Interviewer: The target is the enamine deaminase RidA from bacteria, and the binder is a nanobody. Which sequences are we starting from?

Designer: Both are numbered straight along the chain as shown.
Target, RidA: MEYLTSANTPAHLPFSEAVRVGHTVYLSGQIGLIPGTSELANDNFDQEARQVMSNIKTTLETHRMSMADLVKCTVMLTDIKEFGRFNQVYKSFFQAPFPARSAFVVKELALGAQVEVECIAALSQ
Binder, starting nanobody: QVQLVESGGGLVQAEGSLRLSCLVSGDIPSNGYLGWYRQAPGKQREFVARIVGGGSTYYADSVRGRFTISKDNSKKTLYLQMGSLQPEDTAVYYCRLRHSDSYWGQGTQVTVSS

Computed backbone of the complex, before any changes:
Amino acid sequence: MEYLTSANTPAHLPFSEAVRVGHTVYLSGQIGLIPGTSELANDNFDQEARQVMSNIKTTLETHRMSMADLVKCTVMLTDIKEFGRFNQVYKSFFQAPFPARSAFVVKELALGAQVEVECIAALSQ
Amino acid sequence: QVQLVESGGGLVQAEGSLRLSCLVSGDIPSNGYLGWYRQAPGKQREFVARIVGGGSTYYADSVRGRFTISKDNSKKTLYLQMGSLQPEDTAVYYCRLRHSDSYWGQGTQVTVSS
């Protein structure tokens, strides 16, 4: 069992960036924080959604994985009306086949984020 | 269409207080986020405070403990109560409504003299 960290995960927060258990990697959820800051990339919803997906991609690459290793993602939105816009951004980060997915609306996300995505990766072998 | 109009700016002495208002008109999304940003001359616009649909508030570190954001839904008005003002708080203050896109007010000048 391996607890994964990087410079992008503040040491004072009570969670790991990801945890590897055998061939399965559990990633912490991501919101649209601009790397190295506590500010959301939130000029508009599309920018925030892209930042979320980019943060996931960066986390994976930091630990020698890729978006192709993802097998499950959970999508949390604060407004269902943004679901179509989110899907357009989301699909641009993948080639088929896509990970399994759940998507739903929550009352509120940390720091006033409009979207959070949590993923699980599975490694070959 | 959404319109935002700030008011309440002005000149104030250091350690003084000022209350900014932002009147929001038009069709306001129920789950939009309201906030304050500021821009000093020659600097980038920076986050000051945000209030989200559930009432939770968030502040920039530089203003935490001195500024209070609030809203009155019946008056469609966002407020920023600024206390213990310092010359470094001098800026144009902007109201922002964020949902799928951002709407900005025209800004109100706050000048803190030493």
Every structure and every verdict on binding that I describe is a computer prediction, not a laboratory measurement.

Interviewer: Take Arg98Lys, in the third CDR loop of the binder. Does this mutant enhance binding to the target?

Designer: In the starting design, the modelled complex has no placement reliable enough to say what Arg98 touches. The replacement keeps the positive charge on a different long side chain. No, predicted binding is essentially unaltered, so the starting design remains the running best. Lys98 doesn't give a trustworthy placement either. Since the charge is retained, the replacement may simply change too little, but there are no contacts to confirm that.

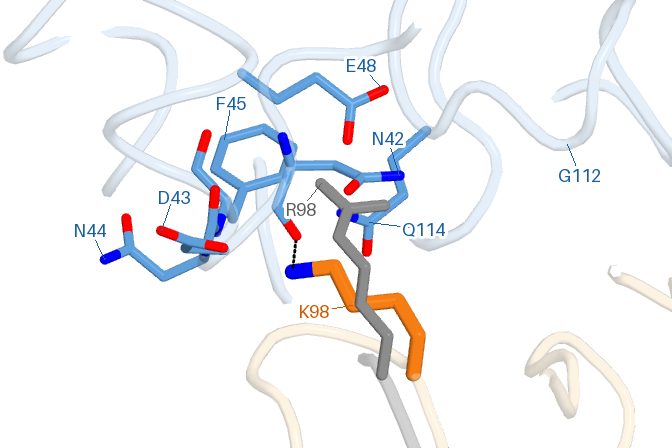
Arg98Lys in close-up, with the old side chain in gray, the new one in orange and target residues including Asn42, Asp43 and Gln114 in blue. In every panel, a dashed line is a polar contact in that particular model; the description keeps to bonds found in a majority of the models.

Interviewer: Staying at that position, is complex formation favoured or disfavoured by Arg98Val?

Designer: The starting point is the same: Arg98, with no dependable contacts to report. Valine is shorter, uncharged and nonpolar. Formation is predicted to be favoured, by a large margin, and Val98 is carried forward in the new running best. The model now settles into a defined complex, in which Val98 makes only light contact with the target's Asn42 and Gln114. The likely gain is less from what valine grips than from removing a long, charged side chain from a spot that doesn't need one.

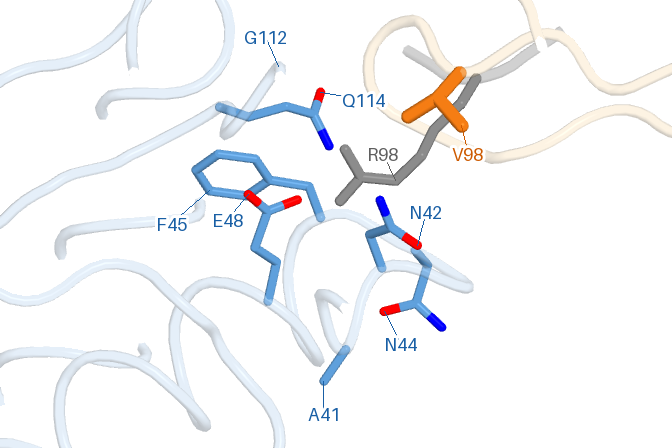
Arg98Val in close-up, with target residues including Asn42, Phe45 and Gln114.

Interviewer: Next is Ser102Thr, near the end of the same loop. How would you characterise its impact on the bound state?

Designer: Ser102 sits against the target's Asp43, and the two residues share a hydrogen bond between their backbones. Threonine keeps the hydroxyl and adds a methyl group. The bound state is predicted to be strongly destabilised, so Ser102 stays. With Thr102 the model loses its reliable placement altogether. The extra bulk is probably unwelcome where the two backbones come so close.

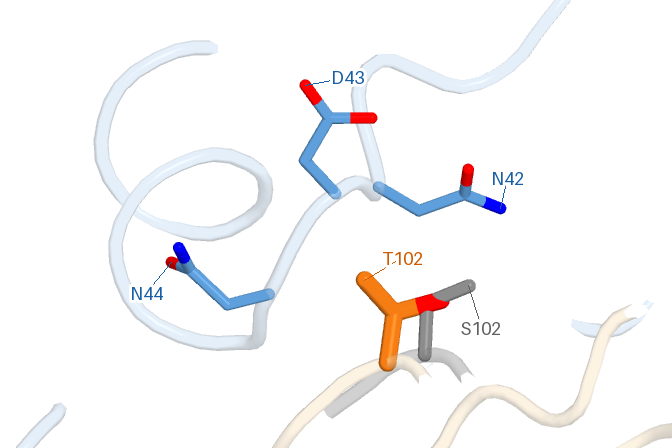
Ser102Thr in close-up, with target residues Asn42, Asp43 and Asn44.

Interviewer: Moving to the second CDR loop, does Val52Ile enhance binding?

Designer: Val52 nestles against Glu108 and Gly112 of the target. Isoleucine is also nonpolar, and slightly larger. No, predicted binding is about the same, and the running best keeps Val52. Ile52 rests on the same two residues. Elsewhere, the binder's Arg50 loses a hydrogen bond to the backbone of Leu111, and its Ser56 loses one to Glu108. Those losses don't show up in the verdict, and the contacts don't explain why.

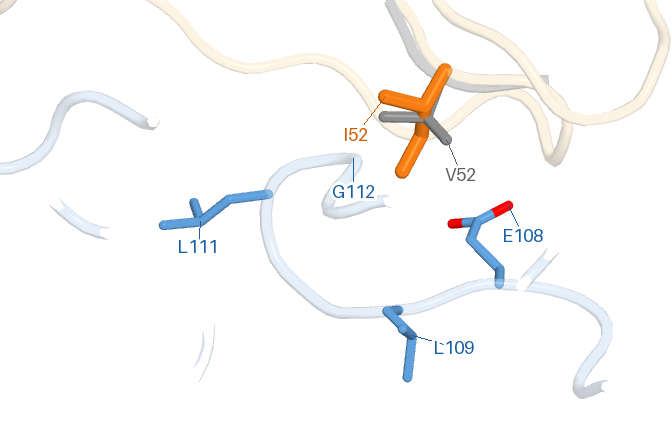
Val52Ile in close-up, with target residues Glu108, Leu109, Leu111 and Gly112.

Interviewer: Two residues along is Gly54Asp. Is complex formation favoured or disfavoured?

Designer: Gly54 has no side chain to offer, but its backbone makes a hydrogen bond to the target's Glu108. The replacement introduces a negatively charged side chain there. Formation is predicted to be strongly disfavoured, and Gly54 is retained. No dependable complex remains in the model. Repulsion is the likely reason, because Asp54 brings a negative charge close to Glu108, which is negative too.

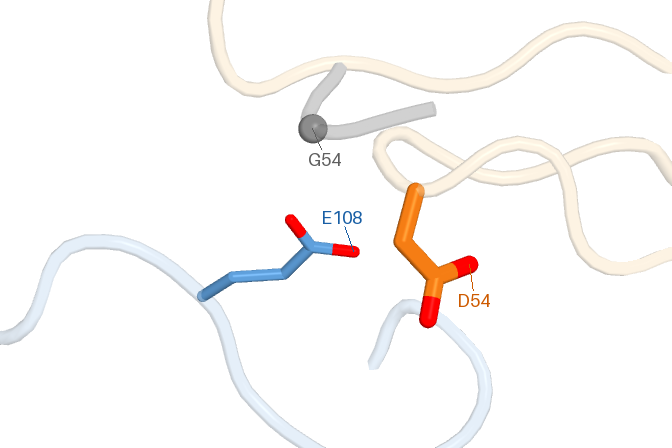
Gly54Asp in close-up, with target residue Glu108.

Interviewer: Back at position 102, how would you characterise the impact of Ser102Asp on the bound state?

Designer: The residue being replaced is still the serine that lies on Asp43 and pairs with it backbone to backbone. Aspartate is larger and carries a negative charge. The bound state is predicted to be strongly destabilised, so the running best doesn't change. The complex again loses its defined placement. Asp102 would put like charge beside Asp43, and it is also bulkier than serine; either could contribute.

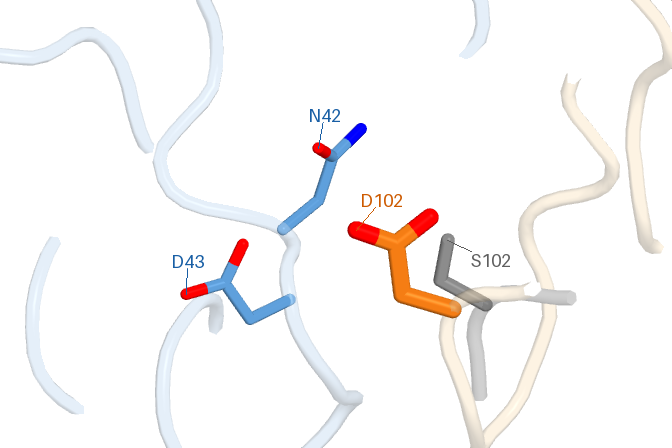
Ser102Asp in close-up, with target residues Asn42 and Asp43.

Interviewer: Val98 came in earlier. Does Val98Met enhance binding further?

Designer: Val98 only grazes Asn42 and Gln114, and methionine is a longer nonpolar side chain that could reach more of the surface. No, binding is predicted to be reduced, and Val98 stays. Met98 does press more fully on both target residues. Around it, though, Val52 gives up its contact with Gly112, while Ser100 loses hydrogen bonds to Arg85 and Gln114. The longer side chain seems to gain local contact at its neighbours' expense.

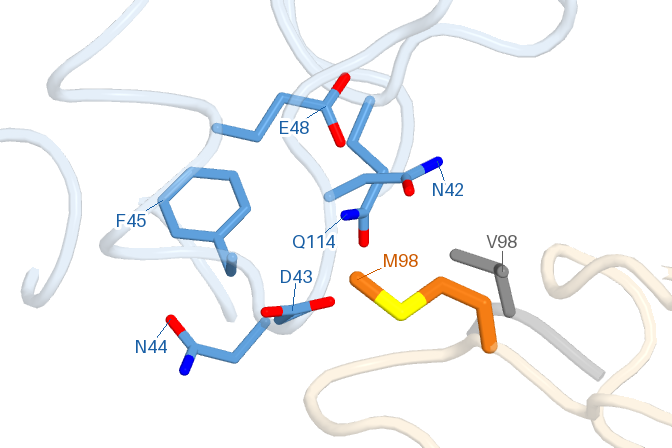
Val98Met in close-up, with target residues including Asn42, Phe45 and Gln114.

Interviewer: Now Asp101Asn, also in the third loop. Is complex formation favoured or disfavoured?

Designer: Asp101 is busy. It forms a salt bridge with the target's Arg85, its side chain hydrogen-bonds to the backbone of Phe45, and it lies against Asn44. Asparagine is similar in size but neutral. Formation is predicted to be disfavoured, clearly though not drastically, so Asp101 is kept. Asn101 has only faint contact with Asp43, Asn44 and Arg85. The lost negative charge is the natural suspect, since a neutral side chain can't form a salt bridge with Arg85.

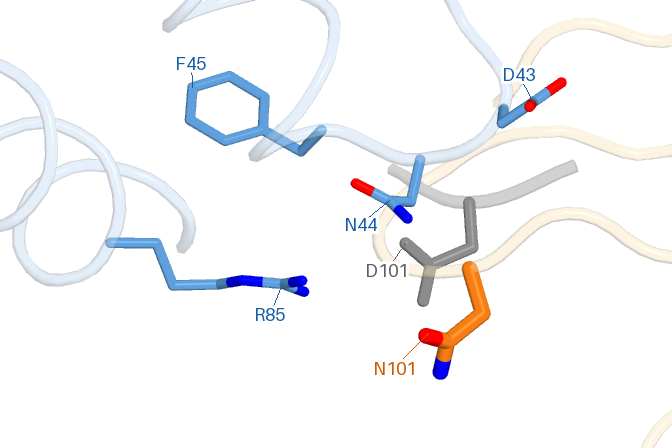
Asp101Asn in close-up, with target residues Asp43, Asn44, Phe45 and Arg85.

Interviewer: Position 102 again, this time Ser102Tyr. What is the impact on the bound state?

Designer: Ser102 still holds its backbone pairing with Asp43 and sits close against it. Tyrosine puts a large aromatic ring there. The bound state is predicted to be strongly destabilised, and the serine remains in the running best. The model finds no convincing placement for this mutant. Size is the probable problem, as a ring needs far more room than serine does.

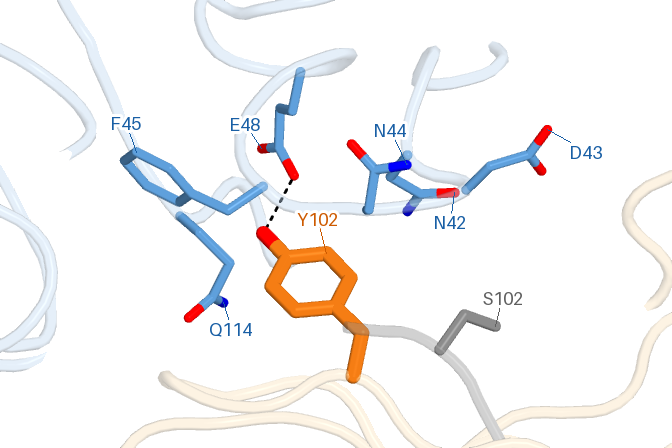
Ser102Tyr in close-up, with target residues including Asn42, Asp43 and Gln114.

Interviewer: And an aromatic residue in the second loop: does Val52Tyr enhance binding?

Designer: Val52 is the small nonpolar residue resting on Glu108 and Gly112. Tyrosine is much larger and adds a hydroxyl. No, binding is predicted to be greatly reduced, so Val52 stays. The defined complex disappears. Isoleucine was tolerated here, so a modest increase in size seems acceptable while a bulky ring probably doesn't fit.

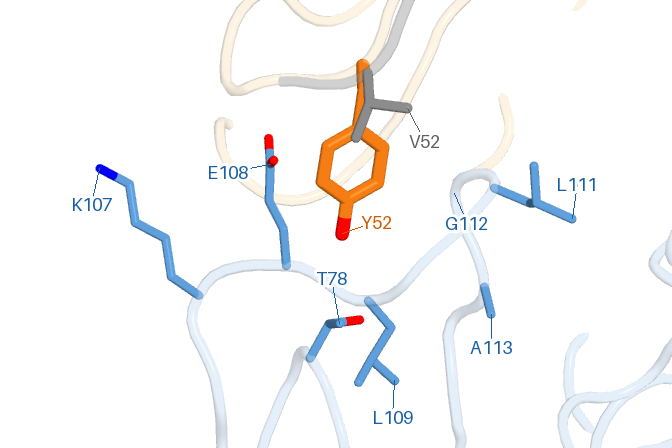
Val52Tyr in close-up, with target residues including Thr78, Glu108 and Gly112.

Interviewer: At the start of the third loop there is Arg96Ser. Is complex formation favoured or disfavoured?

Designer: Arg96 makes a salt bridge with the target's Asp43 and hydrogen bonds to both the side chain and the backbone of Asn42. Serine is short and neutral. Formation is predicted to be strongly disfavoured, and Arg96 is retained. No reliable placement survives. Serine can't replace the charge pairing with Asp43, and it has much less reach.

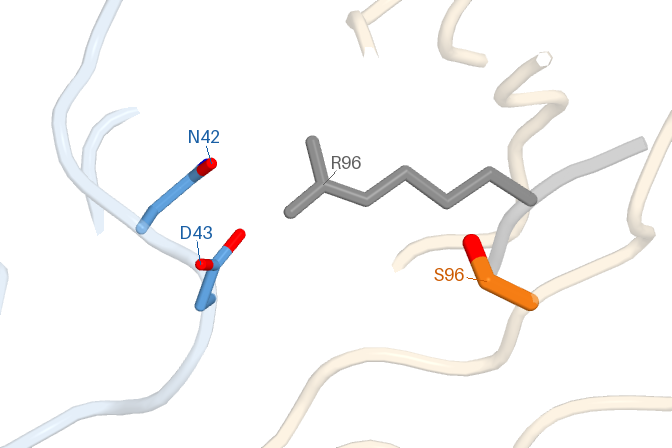
Arg96Ser in close-up, with target residues Asn42 and Asp43.

Interviewer: How would you characterise the impact of Asp101Gly?

Designer: Asp101 is the residue that pairs with Arg85, bonds to the backbone of Phe45 and touches Asn44. Glycine removes the whole side chain. The bound state is predicted to be strongly destabilised, so the aspartate stays. The complex has no dependable arrangement left. That fits the loss of every interaction the side chain was making.

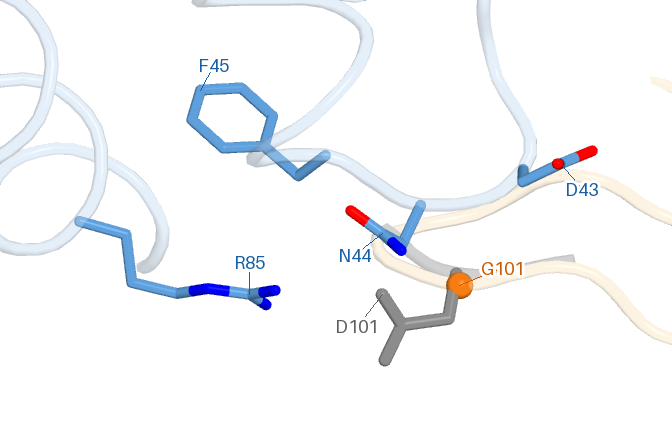
Asp101Gly in close-up, with target residues Asp43, Asn44, Phe45 and Arg85.

Interviewer: Next door is Ser100Gly. Does it enhance binding?

Designer: Ser100 has a backbone-to-backbone hydrogen bond with Phe45, another from its backbone to Gln114, and side-chain hydrogen bonds to Glu82 and Arg85. Glycine can keep only the backbone ones. Yes, it is predicted to enhance binding, and Gly100 joins Val98 in the new running best. Both backbone bonds persist, and the links to Glu82 and Arg85 go. The contacts don't explain the gain; they suggest only that the serine side chain is dispensable.

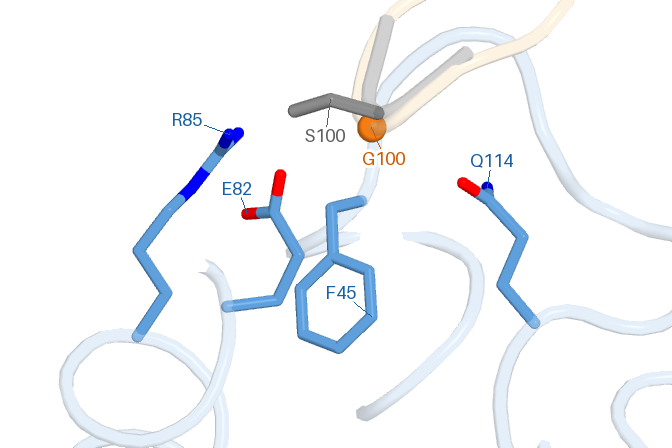
Ser100Gly in close-up, with target residues Phe45, Glu82, Arg85 and Gln114.

Interviewer: With Gly100 in place, is complex formation favoured or disfavoured by Arg96Gly?

Designer: Arg96 still bridges to Asp43 and bonds to Asn42, and glycine leaves no side chain to do either. Formation is predicted to be strongly disfavoured, and Arg96 is kept. This time a complex is still modelled, but Gly96 has no lasting contact with the target. Ser102 picks up a hydrogen bond to the backbone of Asn42, while Arg50 loses a salt bridge with Glu39 and Val52 leaves Gly112. The new bond evidently doesn't make up for the missing charged side chain.

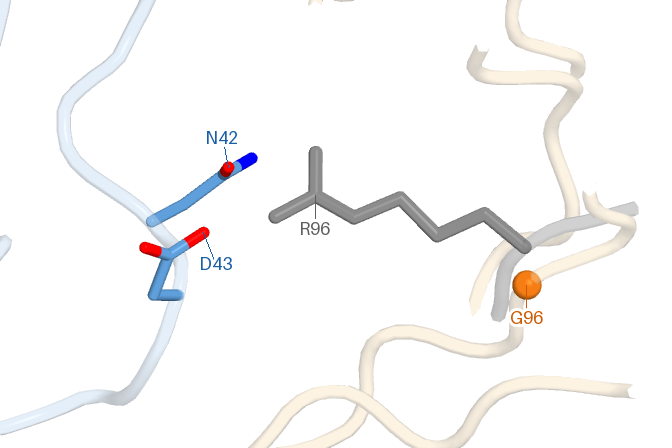
Arg96Gly in close-up, with target residues Asn42 and Asp43.

Interviewer: What is the impact of Asp101Met on the bound state?

Designer: Asp101 continues to engage Arg85, Asn44 and the backbone of Phe45. Methionine is longer, nonpolar and uncharged. The bound state is predicted to be strongly destabilised, so Asp101 remains. The model offers no trustworthy complex. A nonpolar side chain can't answer the positive charge of Arg85.

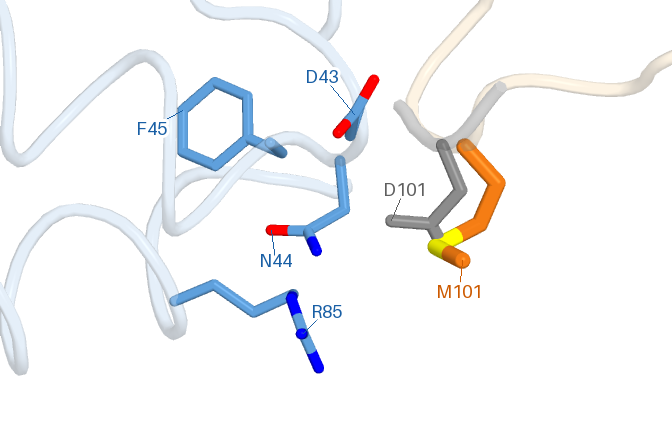
Asp101Met in close-up, with target residues Asp43, Asn44, Phe45 and Arg85.

Interviewer: In the second loop, does Arg50Lys enhance binding?

Designer: Arg50 forms a salt bridge with the target's Glu39 and hydrogen-bonds to the backbone of Leu111. Lysine preserves the positive charge. Yes, it is predicted to enhance binding, and Lys50 enters the running best alongside Val98 and Gly100. Lys50 keeps the bond to the Leu111 backbone and lies against that leucine, but the bridge to Glu39 is gone, as is a contact between the binder's Phe47 and Glu39. Closer contact with Leu111 may help, though the contact changes point both ways.

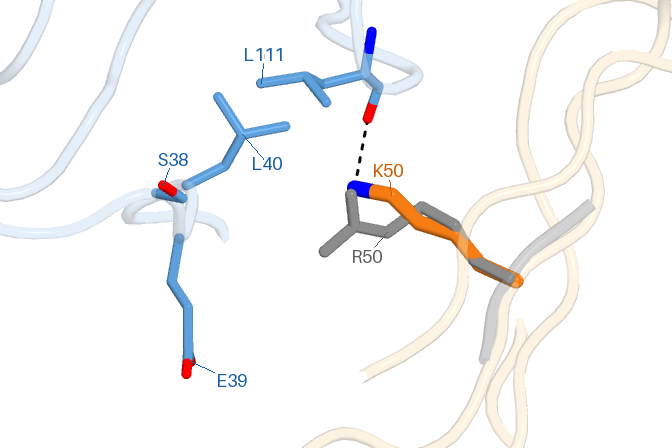
Arg50Lys in close-up, with target residues Ser38, Glu39, Leu40 and Leu111.

Interviewer: Is complex formation favoured or disfavoured by Asp101Phe?

Designer: The aspartate's role is unchanged: Arg85, Asn44 and the Phe45 backbone. Phenylalanine substitutes a large, uncharged ring. Formation is predicted to be strongly disfavoured, and Asp101 stays. No defined complex is recovered. As with methionine, the charge that pairs with Arg85 is missing, and here there is extra bulk as well.

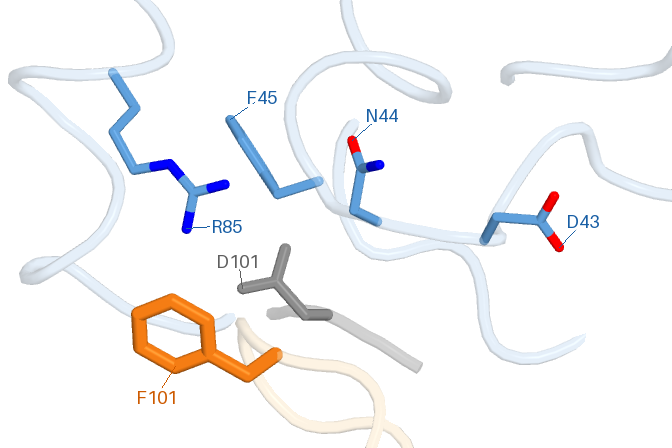
Asp101Phe in close-up, with target residues Asp43, Asn44, Phe45 and Arg85.

Interviewer: How about Tyr58Phe, at the far end of the second loop?

Designer: Tyr58 lies on Leu111 and hydrogen-bonds to its backbone. Phenylalanine keeps the ring and drops the hydroxyl. The bound state is predicted to be destabilised, plainly rather than severely, so Tyr58 is retained. Phe58 still covers Leu111 but can't make the hydrogen bond. Two more disappear elsewhere, from Asn31 to Asp79 and from Ser56 to Glu108. The missing hydroxyl is the likeliest cause.

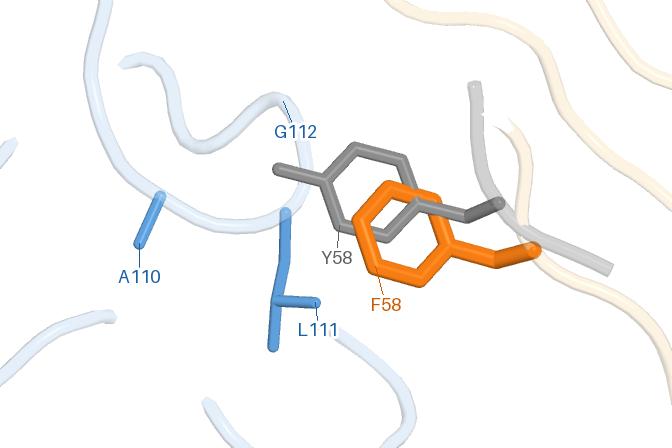
Tyr58Phe in close-up, with target residues Ala110, Leu111 and Gly112.

Interviewer: Which design stands as the overall best?

Designer: It is the starting nanobody with Arg50Lys/Arg98Val/Ser100Gly, and it is predicted to bind far better than the start.
Binder, final design: QVQLVESGGGLVQAEGSLRLSCLVSGDIPSNGYLGWYRQAPGKQREFVAKIVGGGSTYYADSVRGRFTISKDNSKKTLYLQMGSLQPEDTAVYYCRLVHGDSYWGQGTQVTVSS

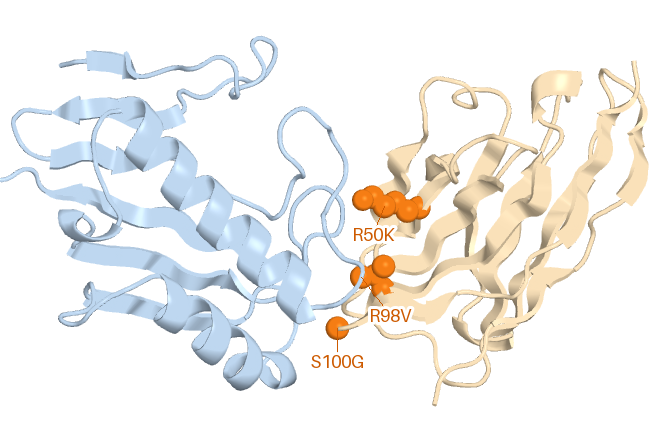
The whole final complex, with the target in pale blue, the binder in pale orange and the side chains that differ from the start as orange spheres.

Interviewer: So what does this target want from a binder?

Designer: The predictions favor charge in two places. Position 96 needs a long, positive side chain for Asp43 and Asn42; serine and glycine both fail there. Position 101 needs a negative one for Arg85, and asparagine, glycine, methionine and phenylalanine all fall short.

Other positions want restraint. Position 102 should stay small, since threonine, aspartate and tyrosine all cost the complex its placement. Position 54 is best left as glycine, at least in preference to aspartate beside Glu108. Position 52 suits a modest nonpolar residue: valine or isoleucine, but not tyrosine. Position 98 favors compact, uncharged valine over arginine, lysine or methionine.

At position 58, the predictions favor an aromatic ring with its hydroxyl, which serves both Leu111 and its backbone. Lysine is preferred to arginine at 50, and glycine to serine at 100, but each rests on one comparison and the reasons are uncertain. Asn31, Tyr33, Ser56 and His99 also make modelled contacts, yet none has been varied, so their importance remains open.

What to avoid, then, is bulk where the backbones meet, negative charge beside Asp43 or Glu108, and neutral substitutes for the charged residues at 96 and 101. More contact isn't automatically better either: Met98 touches more than Val98 and is still predicted to bind less well.